Side-chain swaps in a nanobody against an HTH HARE-type domain

The target was an HTH HARE-type domain-containing protein from an Actinomycetes bacterium.

Target sequence: MDPREAALQVLRDDPEAELHWTVIWDRALKAGYVDPFTQAGARDEVVAALSAEARSGGIEKTSKGTYRLPRASPG

Starting nanobody, numbered sequentially rather than by an antibody scheme: QVQLVESGGGLVQAGGSLRLSCAASGSTEIIIWSGWYRQAPGKQRELVAAIILSGKILYADSVKGRFTLSRDNAKNTVYLQMNSLKPEDTAVYYCNVEILGEYWGQGTQVTVSS

Predicted structure:
Amino acid sequence: MDPREAALQVLRDDPEAELHWTVIWDRALKAGYVDPFTQAGARDEVVAALSAEARSGGIEKTSKGTYRLPRASPG
Amino acid sequence: QVQLVESGGGLVQAGGSLRLSCAASGSTEIIIWSGWYRQAPGKQRELVAAIILSGKILYADSVKGRFTLSRDNAKNTVYLQMNSLKPEDTAVYYCNVEILGEYWGQGTQVTVSS
């Protein structure tokens, strides 16, 4: 799984949680969503993807380094 | 700040064993990754083994069953027990620790003679 999708999948696995990027990274490794032996730089890609997704509105940044899935909009 | 002290490298015959140590000192921040990498001449550095934040231990396929990574939290030290060594294990071995920054040791040479 590519690191961006891995990060998003971790959030989808616990959809009501606010997670620090270090926890997101740990869960991606533990679940096998990323393989650090074949995906050099995956950690930096996860961190960058979380920041980019938060800037684009795909996820919410709740505090420094902490992210969650967006709430459903009634709109 | 974190300081890393590596030890345990050296020359050993094929089939032999070495134990590498990486002692961390300084701030006791949350460690999200502790691992060993190696780099042979003319090759790219490769991950050998790592302990992740949750405590799961990961191994490269080339070392599974021969190398054992462990951690002594009381001493903030990570050990790499290398058994059944082969000439292809010859490399400089680097300790790497990740927290709020990336830290590397100076490397320790391991040479395995045939």
């Amino acid at each position: 799984m590519d690191p961006r999708e891995a990060a998003l999948q971790v959030l989808r696995d616990d959809p009501e949680a606010e997670l620090h990027w270090t926890v997101i990274w740990d869960r991606a490794l533990k679940a096998g969503y990323v393989d650090p032996f074949t995906q050099a730089g995956a950690r930096d890609e996860v961190v960058a993807a979380l920041s980019a997704e938060a800037r684009s509105g795909g996820i919410e940044k709740t505090s420094k380094g902490t992210y969650r899935l967006p709430r459903a909009s009634p709109g | 700040q974190v300081q890393l002290v590596e030890s345990g490298g050296g020359l050993v015959q094929a089939g032999g064993s070495l134990r590498l140590s990486c002692a961390a000192s300084g701030s006791t921040e949350i460690i999200i990754w502790s691992g060993w990498y190696r780099q042979a001449p003319g090759k790219q550095r490769e991950l050998v083994a790592a302990i992740i934040l949750s405590g799961k231990i990961l191994y490269a396929d080339s070392v599974k069953g021969r190398f054992t990574l462990s951690r002594d939290n009381a001493k903030n030290t990570v050990y790499l027990q290398m058994n059944s060594l082969k000439p292809e294990d010859t490399a400089v071995y680097y300790c790497n620790v990740e927290i709020l920054g990336e830290y590397w040791g100076q490397g320790t040479q391991v040479t395995v003679s045939s």

Every structure and outcome described here came from prediction, and no affinity was measured.

The first variant combined three swaps in the binder: W33L in CDR1, and K56Q and L58M in CDR2. W33 had rested against target L29 and P36, K56 had touched target K30 and hydrogen-bonded to its backbone, and L58 had covered target P36 and F37. The variant underperformed in silico, so the starting design remained the parent sequence, the best so far and the base for further swaps. No reliable binding pose emerged. Shrinking the tryptophan may have uncovered a hydrophobic patch, but its effect could not be separated from that of the other swaps.

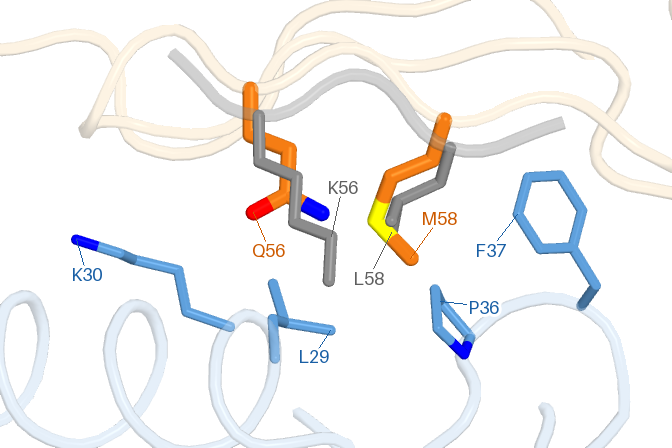
Binder swaps L58M and K56Q near target L29, K30, P36 and F37, with old side chains in gray, new ones in orange and target residues in blue. Dashes in these pictures mark polar contacts in a single prediction; the text goes by what most predictions agree on, which may be fewer bonds.

I52V, S54D and Y59K were made together in CDR2. I52 had lain against target L29 and K30, S54 had hydrogen-bonded to target D26 through both backbone and side chain, and Y59 had only grazed target F37. This variant scored below the parent sequence, and its placement on the target was uncertain. An aspartate facing D26 could have replaced a hydrogen bond with charge repulsion, although any of the three swaps might have contributed.

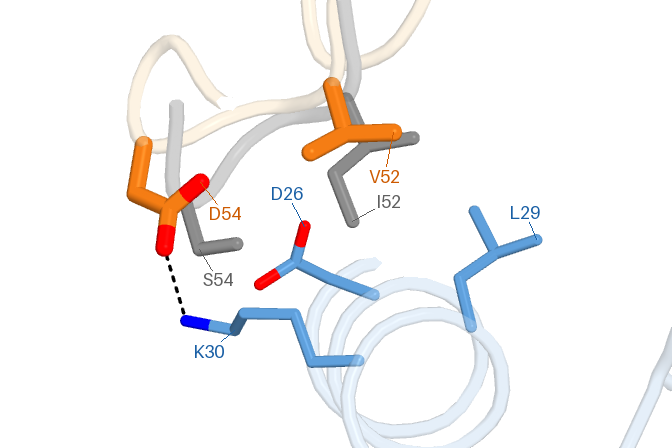
Binder swaps S54D and I52V with target D26, L29 and K30.

W33I and Y59W changed the binder tryptophan that met target L29 and P36 and the tyrosine at the edge of target F37. The pair was predicted to be severely damaging, and it yielded no dependable pose. Both variants that traded W33 for a smaller aliphatic residue fared poorly, which suggested a need for the broad indole ring, though neither tested that position alone.

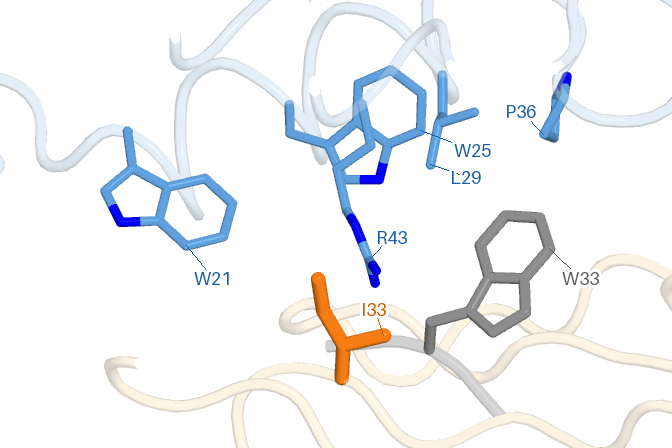
Binder swap W33I with target W21, W25, L29, P36 and R43.

The single swap I52E put an acid in place of the CDR2 isoleucine that touched target L29 and K30. It was computed to be unfavorable. Glutamate might seem a natural partner for a lysine, but no trustworthy pose supported such a pairing. The isoleucine probably made use of the hydrocarbon stem of K30 along with L29, a setting in which burying a charge is costly.

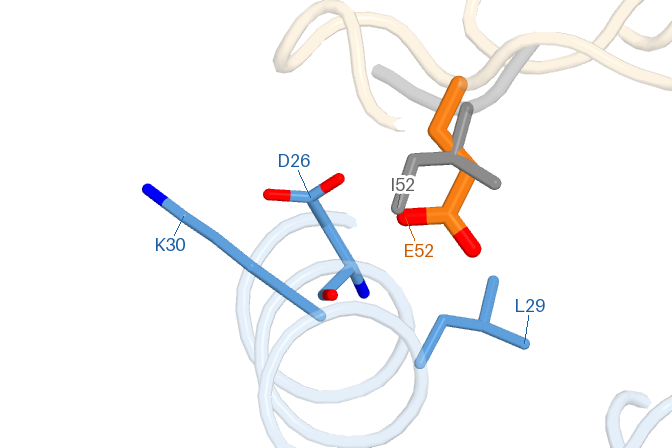
Binder swap I52E, overlaid on the pose of the parent sequence, with target D26, L29 and K30.

Another CDR2 variant carried S54L and Y59F, altering the serine bonded to target D26 and the tyrosine that brushed target F37. It underperformed the parent sequence in silico and could not be placed with confidence. Leucine has no hydroxyl to offer D26, which was a plausible cause, but a contribution from Y59F could not be excluded.

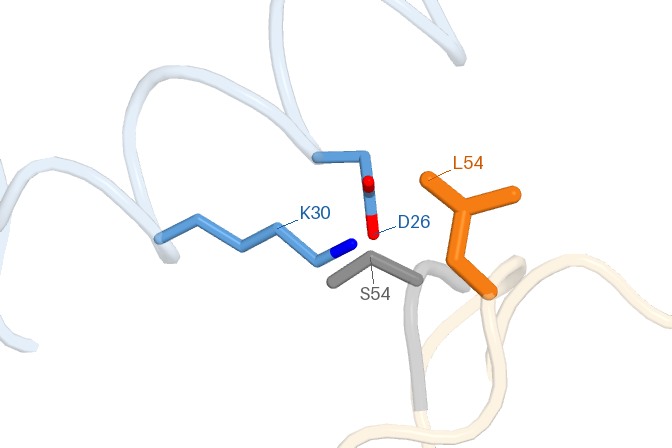
Binder swap S54L with target D26 and K30.

I52Y introduced an aromatic ring where the binder's isoleucine had met target L29 and K30. The variant scored far below the parent sequence. Its contacts could not be reliably assigned, but a long, rigid side chain with a polar tip may have fitted badly in a space suited to a compact one.

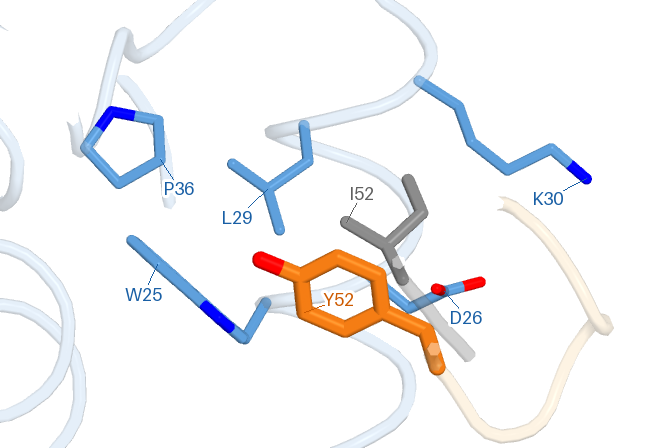
Binder swap I52Y with target W25, D26, L29, K30 and P36.

I52F replaced the same isoleucine, beside target L29 and K30, with a ring lacking the hydroxyl. This swap was predicted to be harmful, though less so than tyrosine, and the pose was again uncertain. Hydrophobicity alone was apparently not enough. Taken together, the glutamate, tyrosine and phenylalanine variants suggested that position 52 needed both a nonpolar surface and a modest size.

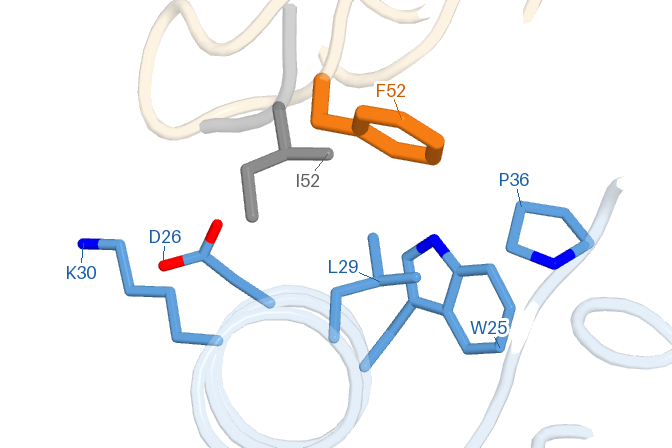
Binder swap I52F with target W25, D26, L29, K30 and P36.

In CDR3, E98Q removed the charge from a glutamate that had leaned on target R43 and formed a salt bridge with it. The variant outperformed the starting design in silico and became the parent sequence. Q98 held R43 through a hydrogen bond instead. A salt bridge does not always repay the cost of stripping water from its charges, so a neutral amide of similar size may have offered a cheaper polar contact.

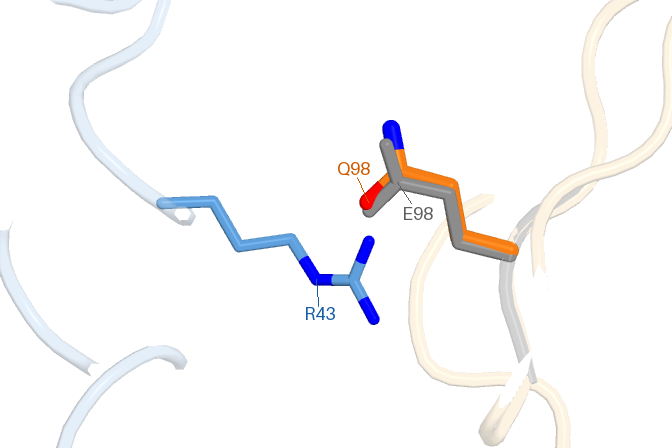
Binder swap E98Q with target R43.

I99F changed the neighboring CDR3 residue, whose backbone had hydrogen-bonded to target R43. The swap was predicted to be advantageous and was carried forward. F99 itself made only glancing contact with R43, while the backbone of binder L100 bonded to that arginine in the new parent sequence. The ring's contacts did not explain the gain, which may have come from a change in how the loop sat.

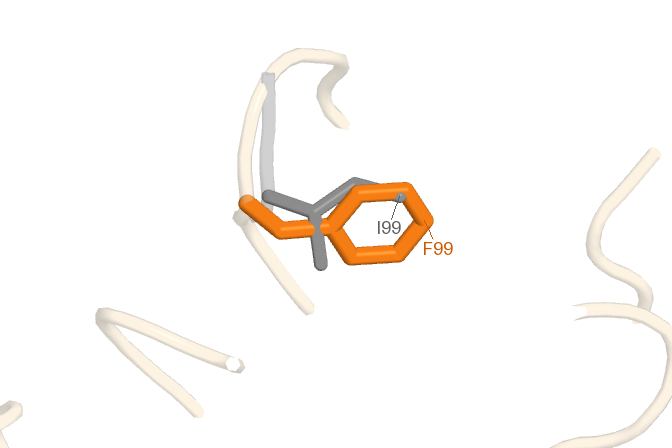
Binder swap I99F, with no target residue close enough to be drawn.

Q98W exchanged the CDR3 glutamine, which at this stage both touched target R43 and hydrogen-bonded to it, for tryptophan. It was computed to be strongly unfavorable and was dropped. W98 lay against target W21 and R43 but made no hydrogen bond. Elsewhere, binder L100 lost its backbone bond to R43, and binder K56 lost its hold on target K30. Binder S54 gained contact with K30, and binder E102 formed a salt bridge with R43. The bulky ring seemed to have shifted the interface, and the new contacts did not make up for those it displaced.

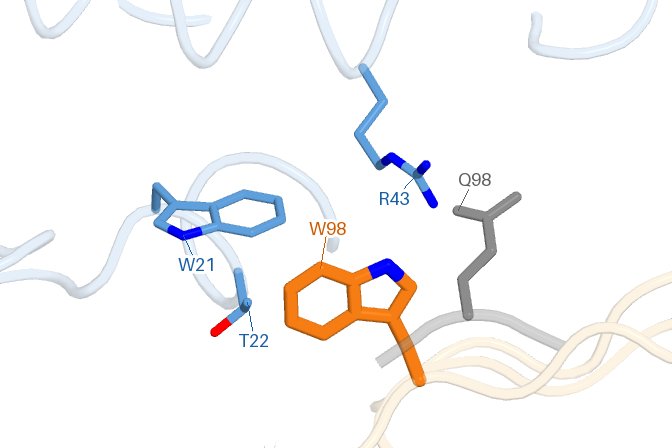
Binder swap Q98W with target W21, T22 and R43.

T28I and I31A in CDR1 were combined with K56L in CDR2. Neither T28 nor I31 had touched the target consistently, whereas K56 had lain along target K30 and bonded to its backbone. The variant scored above the parent sequence, and all three swaps were kept. L56 stayed against K30 without the hydrogen bond, binder I52 gained contact with target D26, and binder Q98 lost its packing against target R43. Removing a positive charge beside a target lysine could have helped, but the CDR1 swaps may have shared the credit.

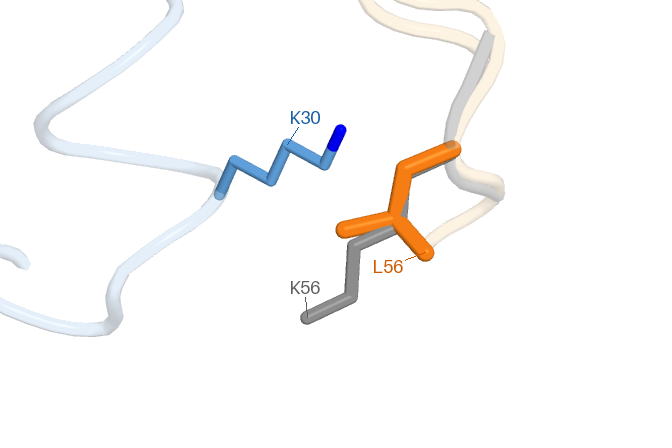
Binder swap K56L with target K30.

E29A trimmed a CDR1 glutamate that had no persistent contact with the target. It was predicted to be harmless but no better, so the parent sequence retained E29. The alanine made no steady contact either, as expected for a position outside the interface.

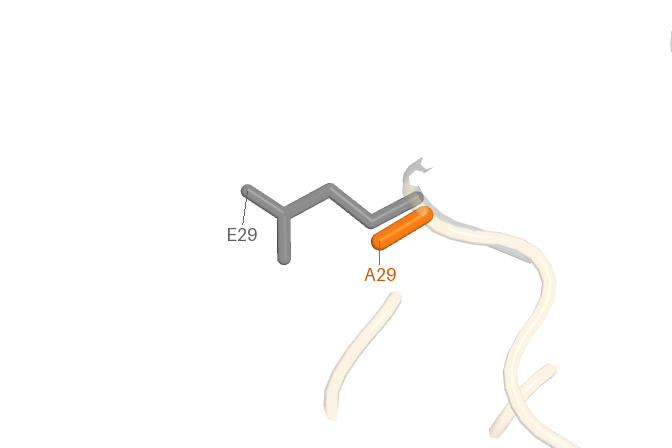
Binder swap E29A, with no target residue close enough to be drawn.

L53I and L58E in CDR2 came with F99E in CDR3. L53 had rested on target D26 and bonded to it through the backbone, L58 had sat against target F37, and F99 had scarcely reached target R43. The combination underperformed by a wide margin in silico and was not kept. No convincing pose was found. A carboxylate beside the nonpolar F37 was one likely liability, though the altered branching at 53 or the charge at 99 could also have mattered.

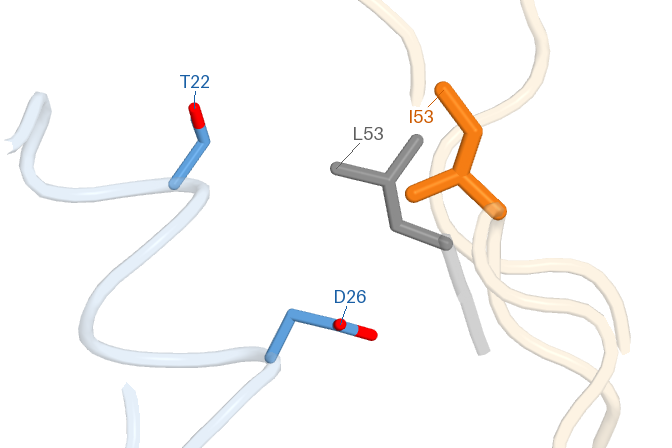
Binder swap L53I, overlaid on the pose of the parent sequence, with target T22 and D26.

I30G in CDR1 and G101D in CDR3 changed two residues that lacked stable target contacts. Together they were computed to be favorable, and the variant became the parent sequence. Neither new residue engaged the target steadily, so the contacts left the gain unexplained. An effect on loop shape was possible, but it could not be assigned to either swap.

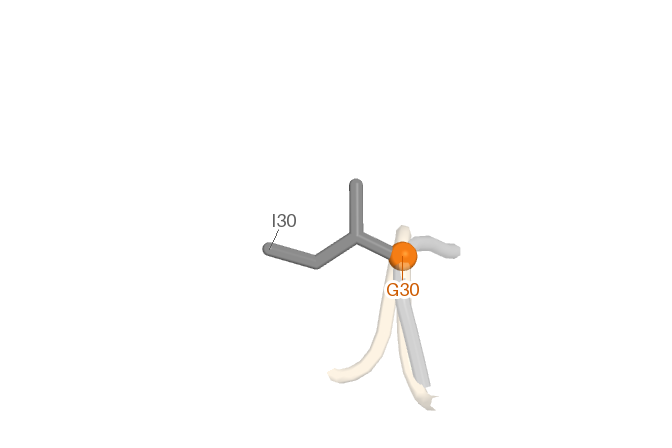
Binder swap I30G, with no target residue close enough to be drawn.

L53N placed a polar amide at the CDR2 position where leucine had touched target D26 and made a backbone hydrogen bond to it. The swap was predicted to be very harmful and was discarded. N53 preserved both interactions, so no lost contact accounted for the result. Leucine's nonpolar bulk may have supported the loop or sheltered the nearby hydrogen bonds from water.

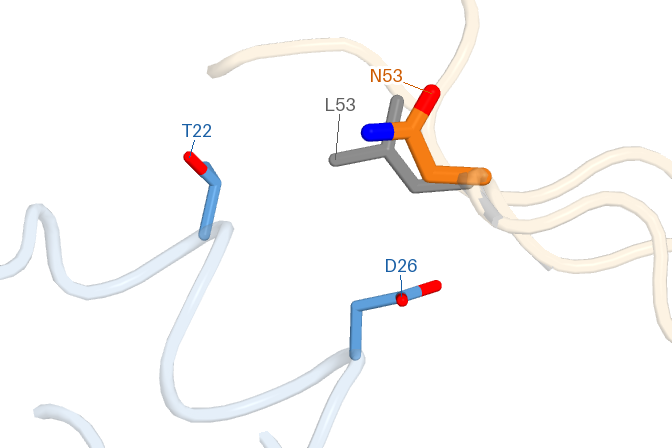
Binder swap L53N with target T22 and D26.

I32E and I52K put charges at two binder isoleucines. I32 in CDR1 had nestled against target W21 and T22, and I52 in CDR2 against target L29 and K30. The variant scored far below the parent sequence and had no reliable pose. Both swaps probably disrupted nonpolar packing, in line with the earlier results at 52, although their separate effects were unknown.

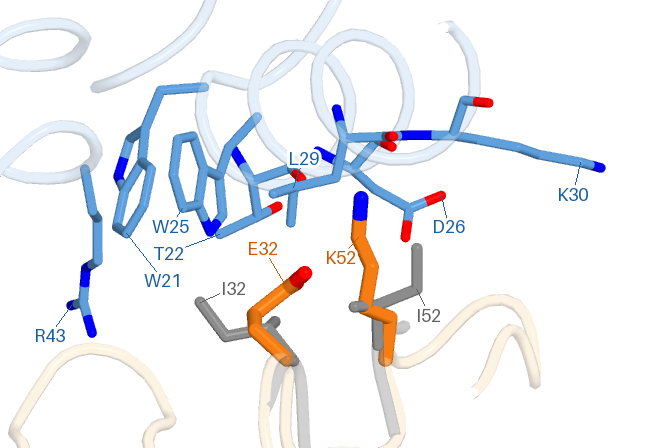
Binder swaps I52K and I32E, overlaid on the pose of the parent sequence, with target W21, T22, W25, D26, L29, K30 and R43.

The best design overall carried T28I, I30G, I31A, K56L, E98Q, I99F and G101D. It far outperformed the starting nanobody in silico, and its interface was predicted with confidence.

Final sequence: QVQLVESGGGLVQAGGSLRLSCAASGSIEGAIWSGWYRQAPGKQRELVAAIILSGLILYADSVKGRFTLSRDNAKNTVYLQMNSLKPEDTAVYYCNVQFLDEYWGQGTQVTVSS

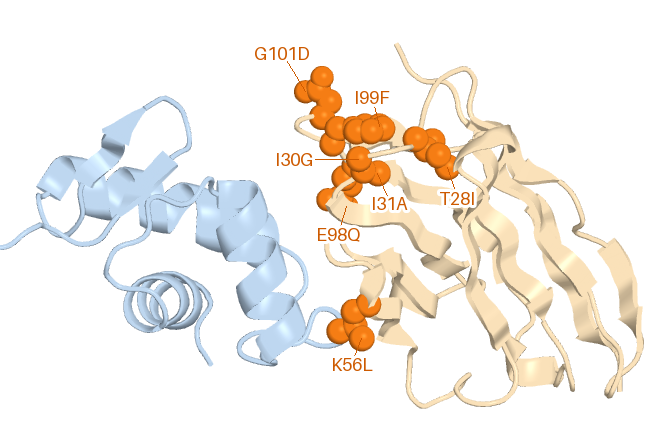
The whole final complex, with the target in pale blue, the binder in pale orange and the side chains that differ from the start as orange spheres.

Against this target, the predictions favored a binder that covered the exposed nonpolar surfaces with well-fitted hydrophobic side chains. In CDR1, I32 met target W21 and T22, and the large ring of W33 met target L29 and P36. Framework L47 lay on target P36 and F37, with binder L58 and A60 also against F37. In CDR2, the preferred residues were a compact isoleucine at 52 against target L29 and K30 and a leucine at 53 against target D26, while leucine at 56 was well accommodated beside K30.

Two charged target residues served as polar anchors, and the favored partners for both were neutral. D26 took hydrogen bonds from the binder backbone at 53 and 54 and from the small hydroxyl side chain of S54. R43 bonded to the binder's glutamine at 98 and to the backbone of L100, which also touched target W21.

The predictions argued against charge or aromatic bulk at binder position 52, asparagine at 53 and tryptophan at 98. With less certainty, because the swaps came in groups, they also disfavored shrinking W33, replacing S54 and placing acids at 32 or 58. The predicted gains came from leaving that core intact while neutralizing position 98 and adjusting the loop residues around it.